Designing a minibinder for a DUF2190 family protein

How does a helical protein get a grip on a surface made mostly of strands and loops? This site on a DUF2190 family protein from Eubacteriales mixes hydrophobic side chains, charged groups and exposed backbone, and a binder has to compensate for the water it displaces from the polar parts.

Target sequence: MAQVAFDEIGAVTATFLTTGTLKKGDVVEVSGEKTVGPCSDAGRFCGVALDVAADGAAAVQVGGFLRVKVSGEGVTPGRVSLVADGTGGVRKAAAGSGGSGGESGQECLVVSLSGKSAVILM

Starting minibinder, 72 residues: SSEPEERAKVLELARLIAEPSGREFIERYMRKRGISLEQVAMVYVLIHMEGLSKKEVKRLSRMVAEEVRKLQ

Modelled complex:
């Protein structure tokens, strides 16, 4: 008997075409009309791939409680500005020196952090 | 686990949800998606507690939501 999955509560999911190489669990960015692709390091992601079909379609969660991979320092529970880390995960957006050169991230609420994985609300 | 440990966990989760730094995000999300505080509490129970039956998840979620209301 399957348990209720937390990531379905309030989830916003849509189907996209894909460019480039994506895997389940990768954060993605819009790369064209109804199309997503890999999100480069420091990029602002729009969601996470839940399933990627061989024919180039992907189910992408763009809202709700997302499970994402995490790298680097500074991701802790609470409000965090996140950017893609270039490998399909996320990292804390750099603040910049004197307000210059900072990264424009996705404001998220980090709900939990376990090892290299987090649940975020966006 | 024992009733005192369960109660402590319920209070812990309620404080996480009511945390001022994240409260605006949670409240905005609840309005935008039409989800209840009990559903938010269910997410926190499922993330932070293991080995629960469906019935236990529902019961604990209600308890957590009620404690959140007392903190706000």
């Amino acid at each position: 008997m399957a348990q209720v999955a937390f990531d379905e509560i309030g989830a916003v999911t849509a189907t996209f075409l894909t460019t480039g190489t994506l895997k389940k669990g990768d954060v993605v960015e819009v790369s064209g009309e109804k199309t997503v692709g890999p999100c480069s390091d420091a990029g602002r992601f729009c969601g996470v791939a839940l399933d990627v079909a061989a024919d180039g379609a992907a189910a992408v969660q763009v809202g709700g409680f997302l499970r994402v991979k995490v790298s680097g320092e500074g991701v802790t529970p609470g409000r965090v500005s996140l950017v893609a880390d270039g490998t399909g995960g996320v990292r804390k957006a750099a603040a910049g020196s004197g307000g210059s050169g900072g990264e424009s991230g996705q404001e998220c609420l980090v709900v939990s952090l376990s090892g290299k994985s987090a649940v975020i609300l966006m | 686990s024992s009733e005192p440990e369960e109660r402590a966990k319920v209070l812990e989760l309620a404080r996480l949800i009511a945390e001022p730094s994240g409260r605006e995000f949670i409240e905005r999300y609840m309005r935008k998606r039409g989800i209840s505080l009990e559903q938010v509490a269910m997410v926190y129970v499922l993330i932070h507690m293991e080995g629960l039956s469906k019935k236990e998840v529902k019961r604990l979620s209600r308890m957590v939501a009620e404690e959140v209301r007392k903190l706000q």

Each candidate mutates the parent, meaning the best binder so far, and is compared with it. All structures and binding effects here are computed, and would take experiments to confirm.

Problem: Will F25A, I26L, Y29F and V43L let the binder engage the target more strongly?

Solution: No, far less strongly, by prediction. In the parent, Phe25 and Ile26 lie against target Leu109, Tyr29 hydrogen-bonds to the backbone of target Gly10, and Val43 meets target Phe6, Ile9 and Phe65. The candidate cannot be placed reliably on the target. Losing a ring and a hydroxyl could both matter, but no single mutation can be blamed.

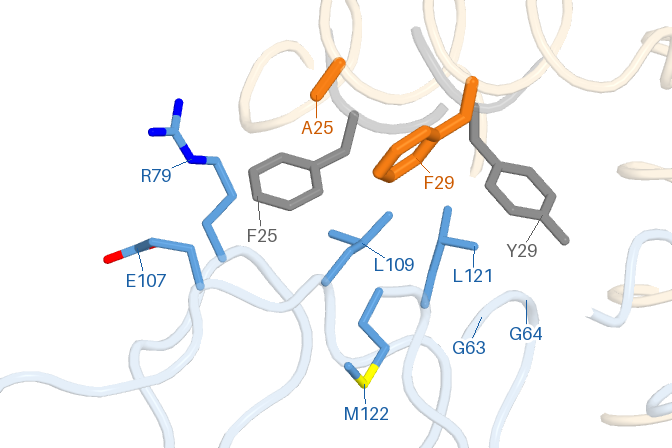
Y29F and F25A overlaid on the parent's pose, with old side chains in gray, new ones in orange, and target residues including Arg79, Leu109 and Leu121 in blue. Dashes in these pictures mark polar contacts in a single prediction; a bond that most other predictions lack is treated as absent in the text.

Problem: Does F25Y hurt or help binding?

Solution: Neither, as predicted binding stays about level. Binder Phe25, on helix 2, rests against target Arg79, Glu107, Cys108 and Leu109. Tyrosine keeps most of that packing and hydrogen-bonds to the backbone of target Glu107 and Leu121. Those bonds may only repay the cost of taking the hydroxyl out of water. Phenylalanine stays.

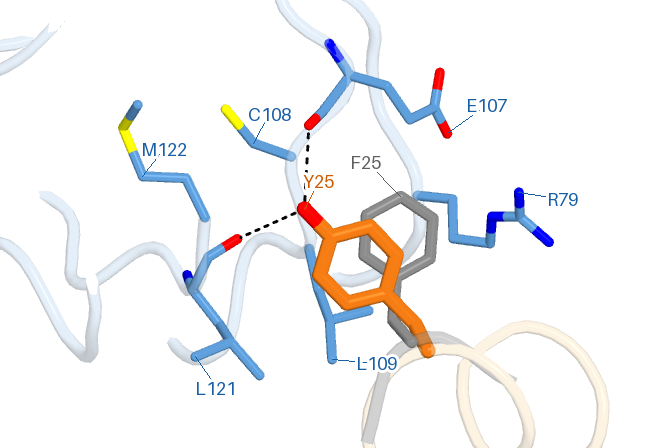
F25Y beside target Arg79, Glu107, Leu109 and Leu121.

Problem: Does a candidate with Y29F, I35T, M42V and I47T gain or lose affinity?

Solution: It loses a great deal of predicted affinity. No trustworthy bound structure emerges, so the clues come from the parent, where Met42 touches target Ile9, Ile47 meets target Phe6 and Val119, and loop residue Ile35 grazes the site. Shortening these three while removing binder Tyr29's hydrogen bond plausibly loosens several attachments at once.

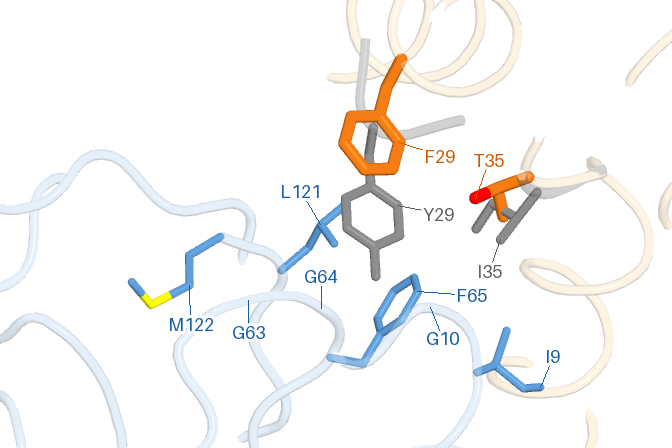
Y29F and I35T overlaid on the parent's pose, near target Ile9, Gly10 and Phe65.

Problem: What does G22N do to affinity?

Solution: It raises the computed affinity, and Asn22 joins the parent. Glycine in binder helix 2 hardly reaches target Leu109, whereas asparagine rests against it. Binder Phe25 also picks up target Leu121, and binder Tyr29 gains a hydrogen bond to the backbone of target Gly64 while leaving target Phe65. The added side chain may fill a gap and settle the helix.

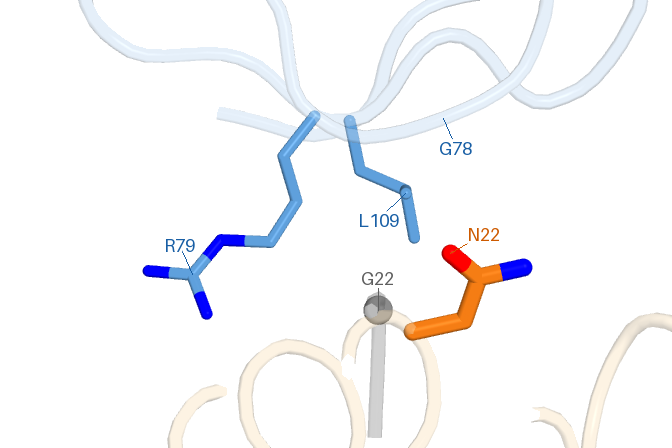
G22N with target Gly78, Arg79 and Leu109.

Problem: Will F25W, I26K, Y29G and I35Q give the binder a stronger hold?

Solution: No, the predicted hold is much weaker, and the candidate finds no dependable binding position. Lysine brings a charge to where binder Ile26 meets target Leu109. Glycine removes binder Tyr29's packing and hydrogen bonds and may destabilize the helix, while tryptophan could crowd position 25. These possible costs cannot be separated.

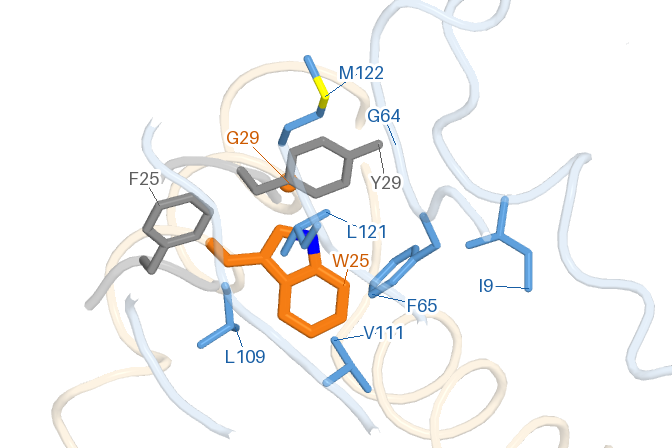
F25W and Y29G overlaid on the parent's pose, near target Gly64, Phe65, Leu109 and Leu121.

Problem: Do F25Y, I35V, M42I and H48L together hurt or help?

Solution: Neither, with modelled binding about the same, so the parent stays. Binder Tyr25 again bonds to the target backbone, Ile42 keeps the contact with target Ile9, and Val35 remains peripheral. Binder Leu48 only skims target Ser112, which histidine sits against. Gains and losses may cancel, or each may be small.

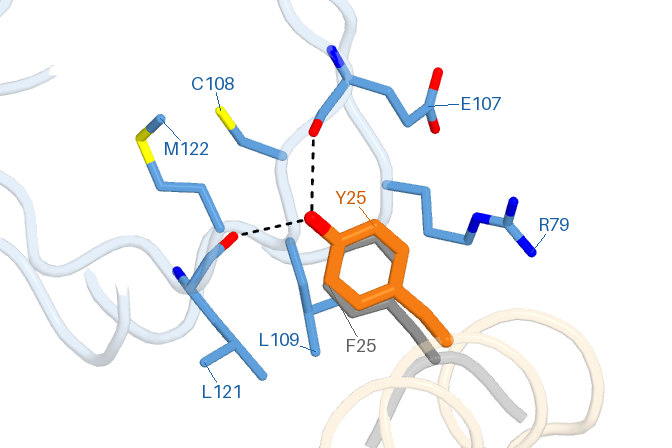
F25Y among target Arg79, Glu107, Cys108, Leu109 and Leu121.

Problem: Does the F25S candidate gain or lose affinity relative to the parent?

Solution: It loses affinity in the prediction. The binder's Phe25 ring spans target Arg79, Cys108, Leu109 and Leu121, and serine retains only Leu109. Binder His48 also slips off target Ser112. A small polar side chain probably leaves this patch poorly covered.

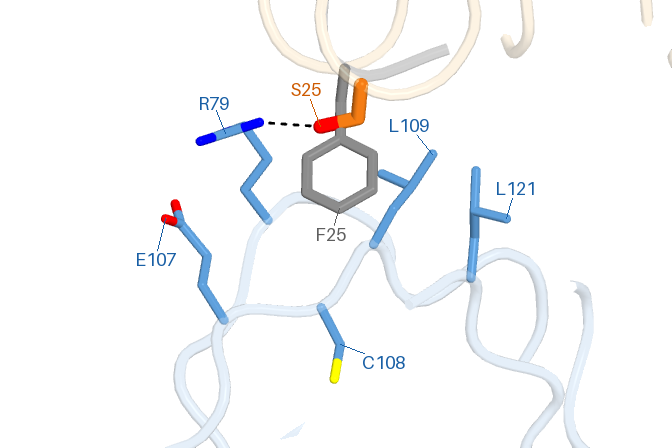
F25S facing target Arg79, Cys108, Leu109 and Leu121.

Problem: What effect does S21Q have on affinity?

Solution: It lowers the predicted affinity. Serine and glutamine at this helix 2 position both make only glancing contact with target Arg79. Farther away, binder His48 loses its contact with target Ser112, but the local contacts do not explain the drop.

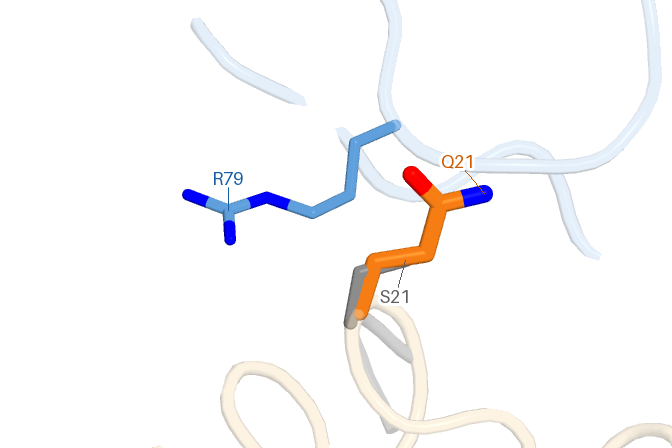
S21Q next to target Arg79.

Problem: Will F25L let the binder engage more strongly?

Solution: No, it is expected to bind far less strongly. Leucine still touches target Arg79, Cys108 and Leu109 but misses Leu121. Since tyrosine is tolerated here and serine is not, the site seems to prefer a flat aromatic ring, with hydrophobicity alone falling short. The contacts leave unexplained why leucine costs more than serine.

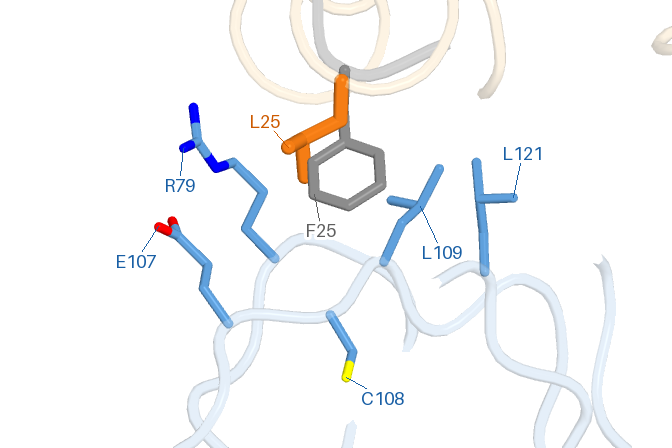
F25L against target Arg79, Cys108, Leu109 and Leu121.

Problem: Does V43A hurt or help binding?

Solution: It helps greatly in the prediction, and Ala43 is carried forward. Valine on binder helix 3 contacts target Phe6, Ile9 and Phe65. Alanine keeps only Phe65, which binder Ile47 now reaches too. A likely reading is that branched valine props the helix away from the surface, while alanine, also a better helix former, lets its neighbors settle in.

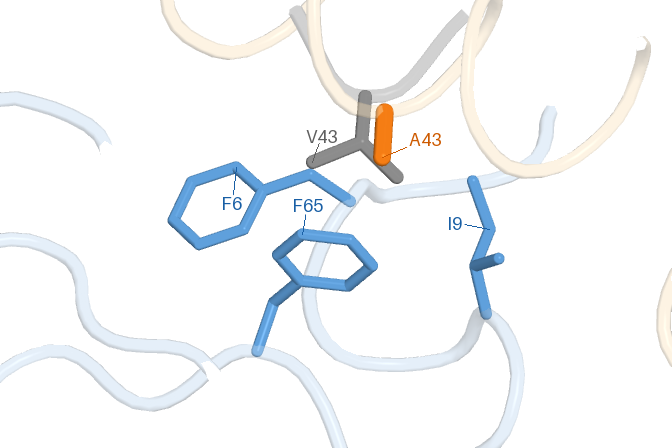
V43A with target Phe6, Ile9 and Phe65.

Problem: Does the binder gain or lose affinity with E12A, Y29M, I35M and Y44F?

Solution: It gains predicted affinity, and all four mutations enter the parent. Binder Met29 gives up tyrosine's hydrogen bonds but stays against target Leu121 and Met122, while binder Arg33 gains a hydrogen bond to the backbone of that same Met122. Binder Met35 lies across target Ile9, Gly10 and Phe65, and binder Phe44 adds target Phe65 to its contact with Val111. Binder position 12 has no lasting contact. Better hydrophobic fit may be responsible, though this candidate isolates no mutation.

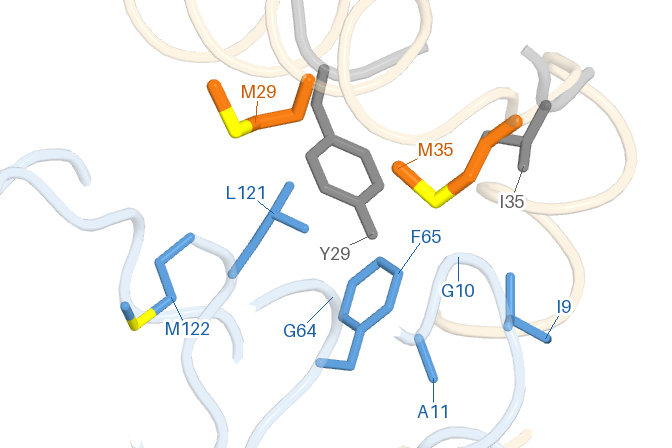
Y29M and I35M near target Ile9, Gly10, Phe65, Leu121 and Met122.

Problem: What does the reversal M35I do to affinity?

Solution: It leaves computed affinity about unchanged, and Met35 stays. Isoleucine in this binder loop keeps target Ile9 but loses Gly10 and Phe65. Methionine's extra reach apparently adds little, so it is unlikely to explain the previous gain alone.

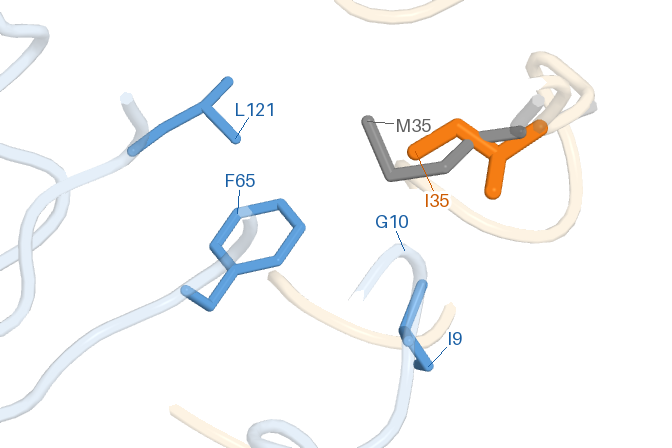
M35I beside target Ile9, Gly10 and Phe65.

Problem: Will S21E, R28E, A43F and I47Y strengthen the binder's grip?

Solution: No, the modelled grip is far weaker. Binder Phe43 touches more of the target, Tyr47 hydrogen-bonds to target Asp7, and Arg28's positive charge no longer sits near target Arg79. However, binder Glu24 loses its salt bridge to that arginine, and position 47 leaves target Phe6 and Phe65. Bulk at binder position 43 may wedge the surfaces apart, consistent with the alanine result, but the other mutations could share the blame.

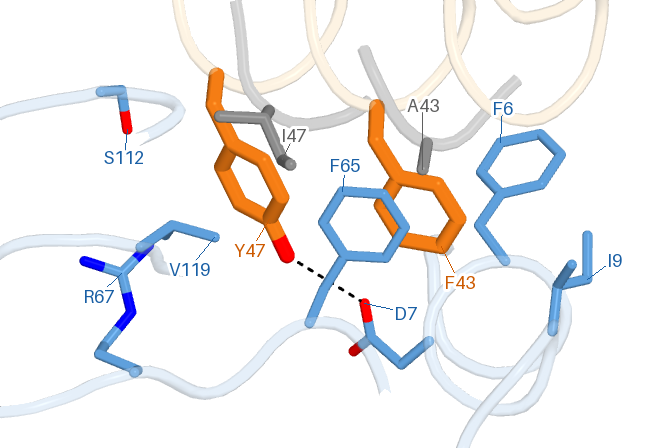
I47Y and A43F with target Phe6, Asp7, Ile9, Phe65 and Val119.

Problem: Does the reversal A12E hurt or help?

Solution: Neither, as predicted binding is about the same, and Ala12 stays. This position on binder helix 1 makes no persistent target contact with either side chain, though binder Phe44 loses touch with target Phe65. With both reversals neutral, the earlier four-mutation gain probably owes more to Y29M, Y44F or both.

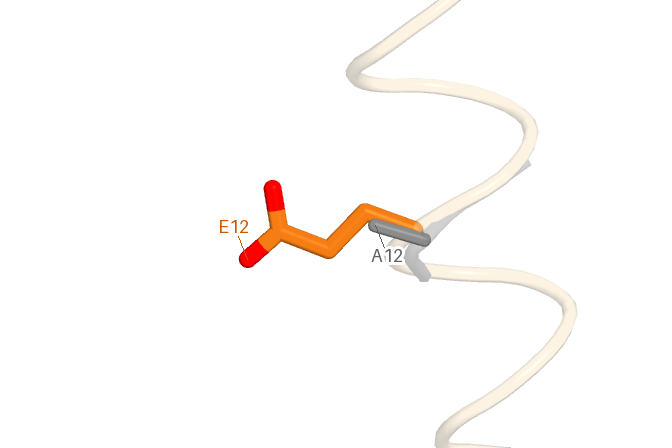
A12E, with no target residue near enough to draw.

Problem: Does a candidate carrying S21E, R33K, Q39A and I47V gain or lose affinity?

Solution: It suffers a large predicted loss. Binder Arg33 lies along target Gly10, Val12 and Gly63 and bonds to the backbone of target Met122, whereas lysine only brushes that area. Binder position 21 loses its backbone hydrogen bond to target Arg79, and binder Val47 falls short of target Phe65 and Val111. Binder position 39 stays marginal. Even conservative swaps can shed contacts, although their individual costs here are unknown.

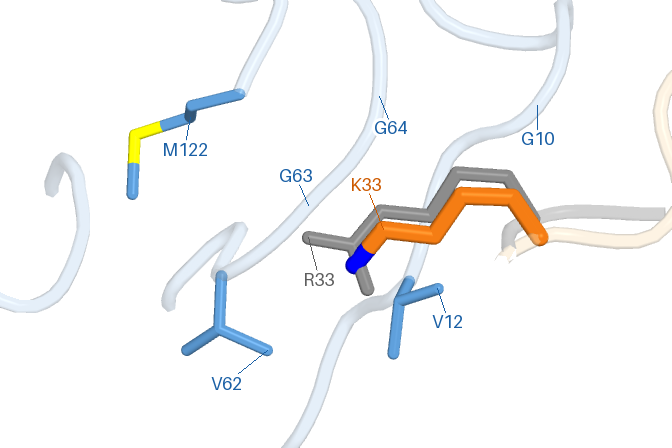
R33K near target Gly10, Val12, Gly63 and Met122.

Problem: What does F44D do to affinity?

Solution: It sharply lowers the expected affinity, leaving no credible bound arrangement. In the parent, Phe44 on helix 3 covers target Phe65 and Val111. Aspartate removes the ring and would bury a negative charge against nonpolar side chains, which probably explains the loss.

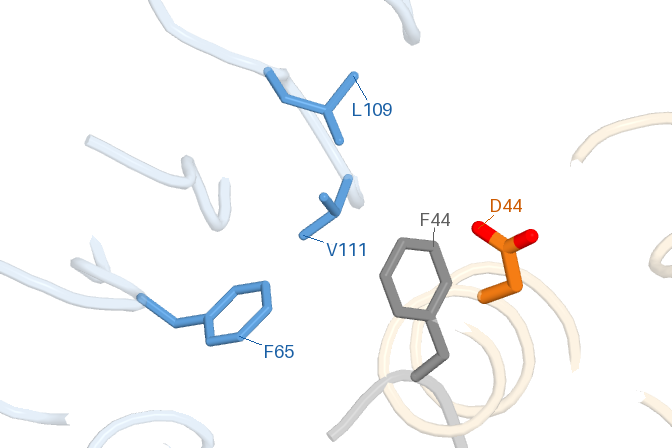
F44D with target Phe65, Leu109 and Val111.

The best design is the parent carrying E12A, G22N, Y29M, I35M, V43A and Y44F. It is predicted to bind far better than the start, with a confidently modelled interface.

Final sequence: SSEPEERAKVLALARLIAEPSNREFIERMMRKRGMSLEQVAMAFVLIHMEGLSKKEVKRLSRMVAEEVRKLQ

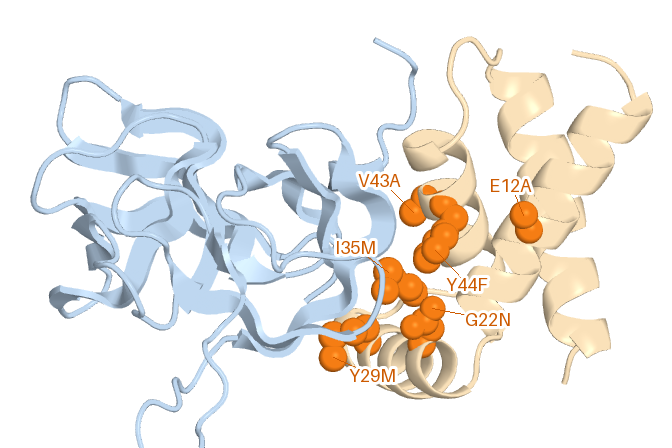
The whole final complex, with the target in pale blue, the binder in pale orange and side chains that differ from the start as orange spheres.

The predictions favor a largely hydrophobic face built from binder helices 2 and 3. On helix 2, that means phenylalanine or tyrosine at position 25 against target Leu109 and Leu121, with asparagine preferred over glycine at 22. Methionine serves at 29 without tyrosine's hydrogen bonds. On helix 3, they favor a small alanine at 43 beside a nonpolar ring at 44, facing target Phe65.

The best model also keeps binder Ile26 and Ile47 on hydrophobic surface, Glu24 paired with target Arg79, and Arg33 bonded to the target backbone, though none is tested alone. Binder positions 12 and 35 allow some variation. The predictions argue against leucine or serine at 25, glutamine at 21, aspartate at 44 and probably anything bulky at 43, where fit appears to matter more than added contact.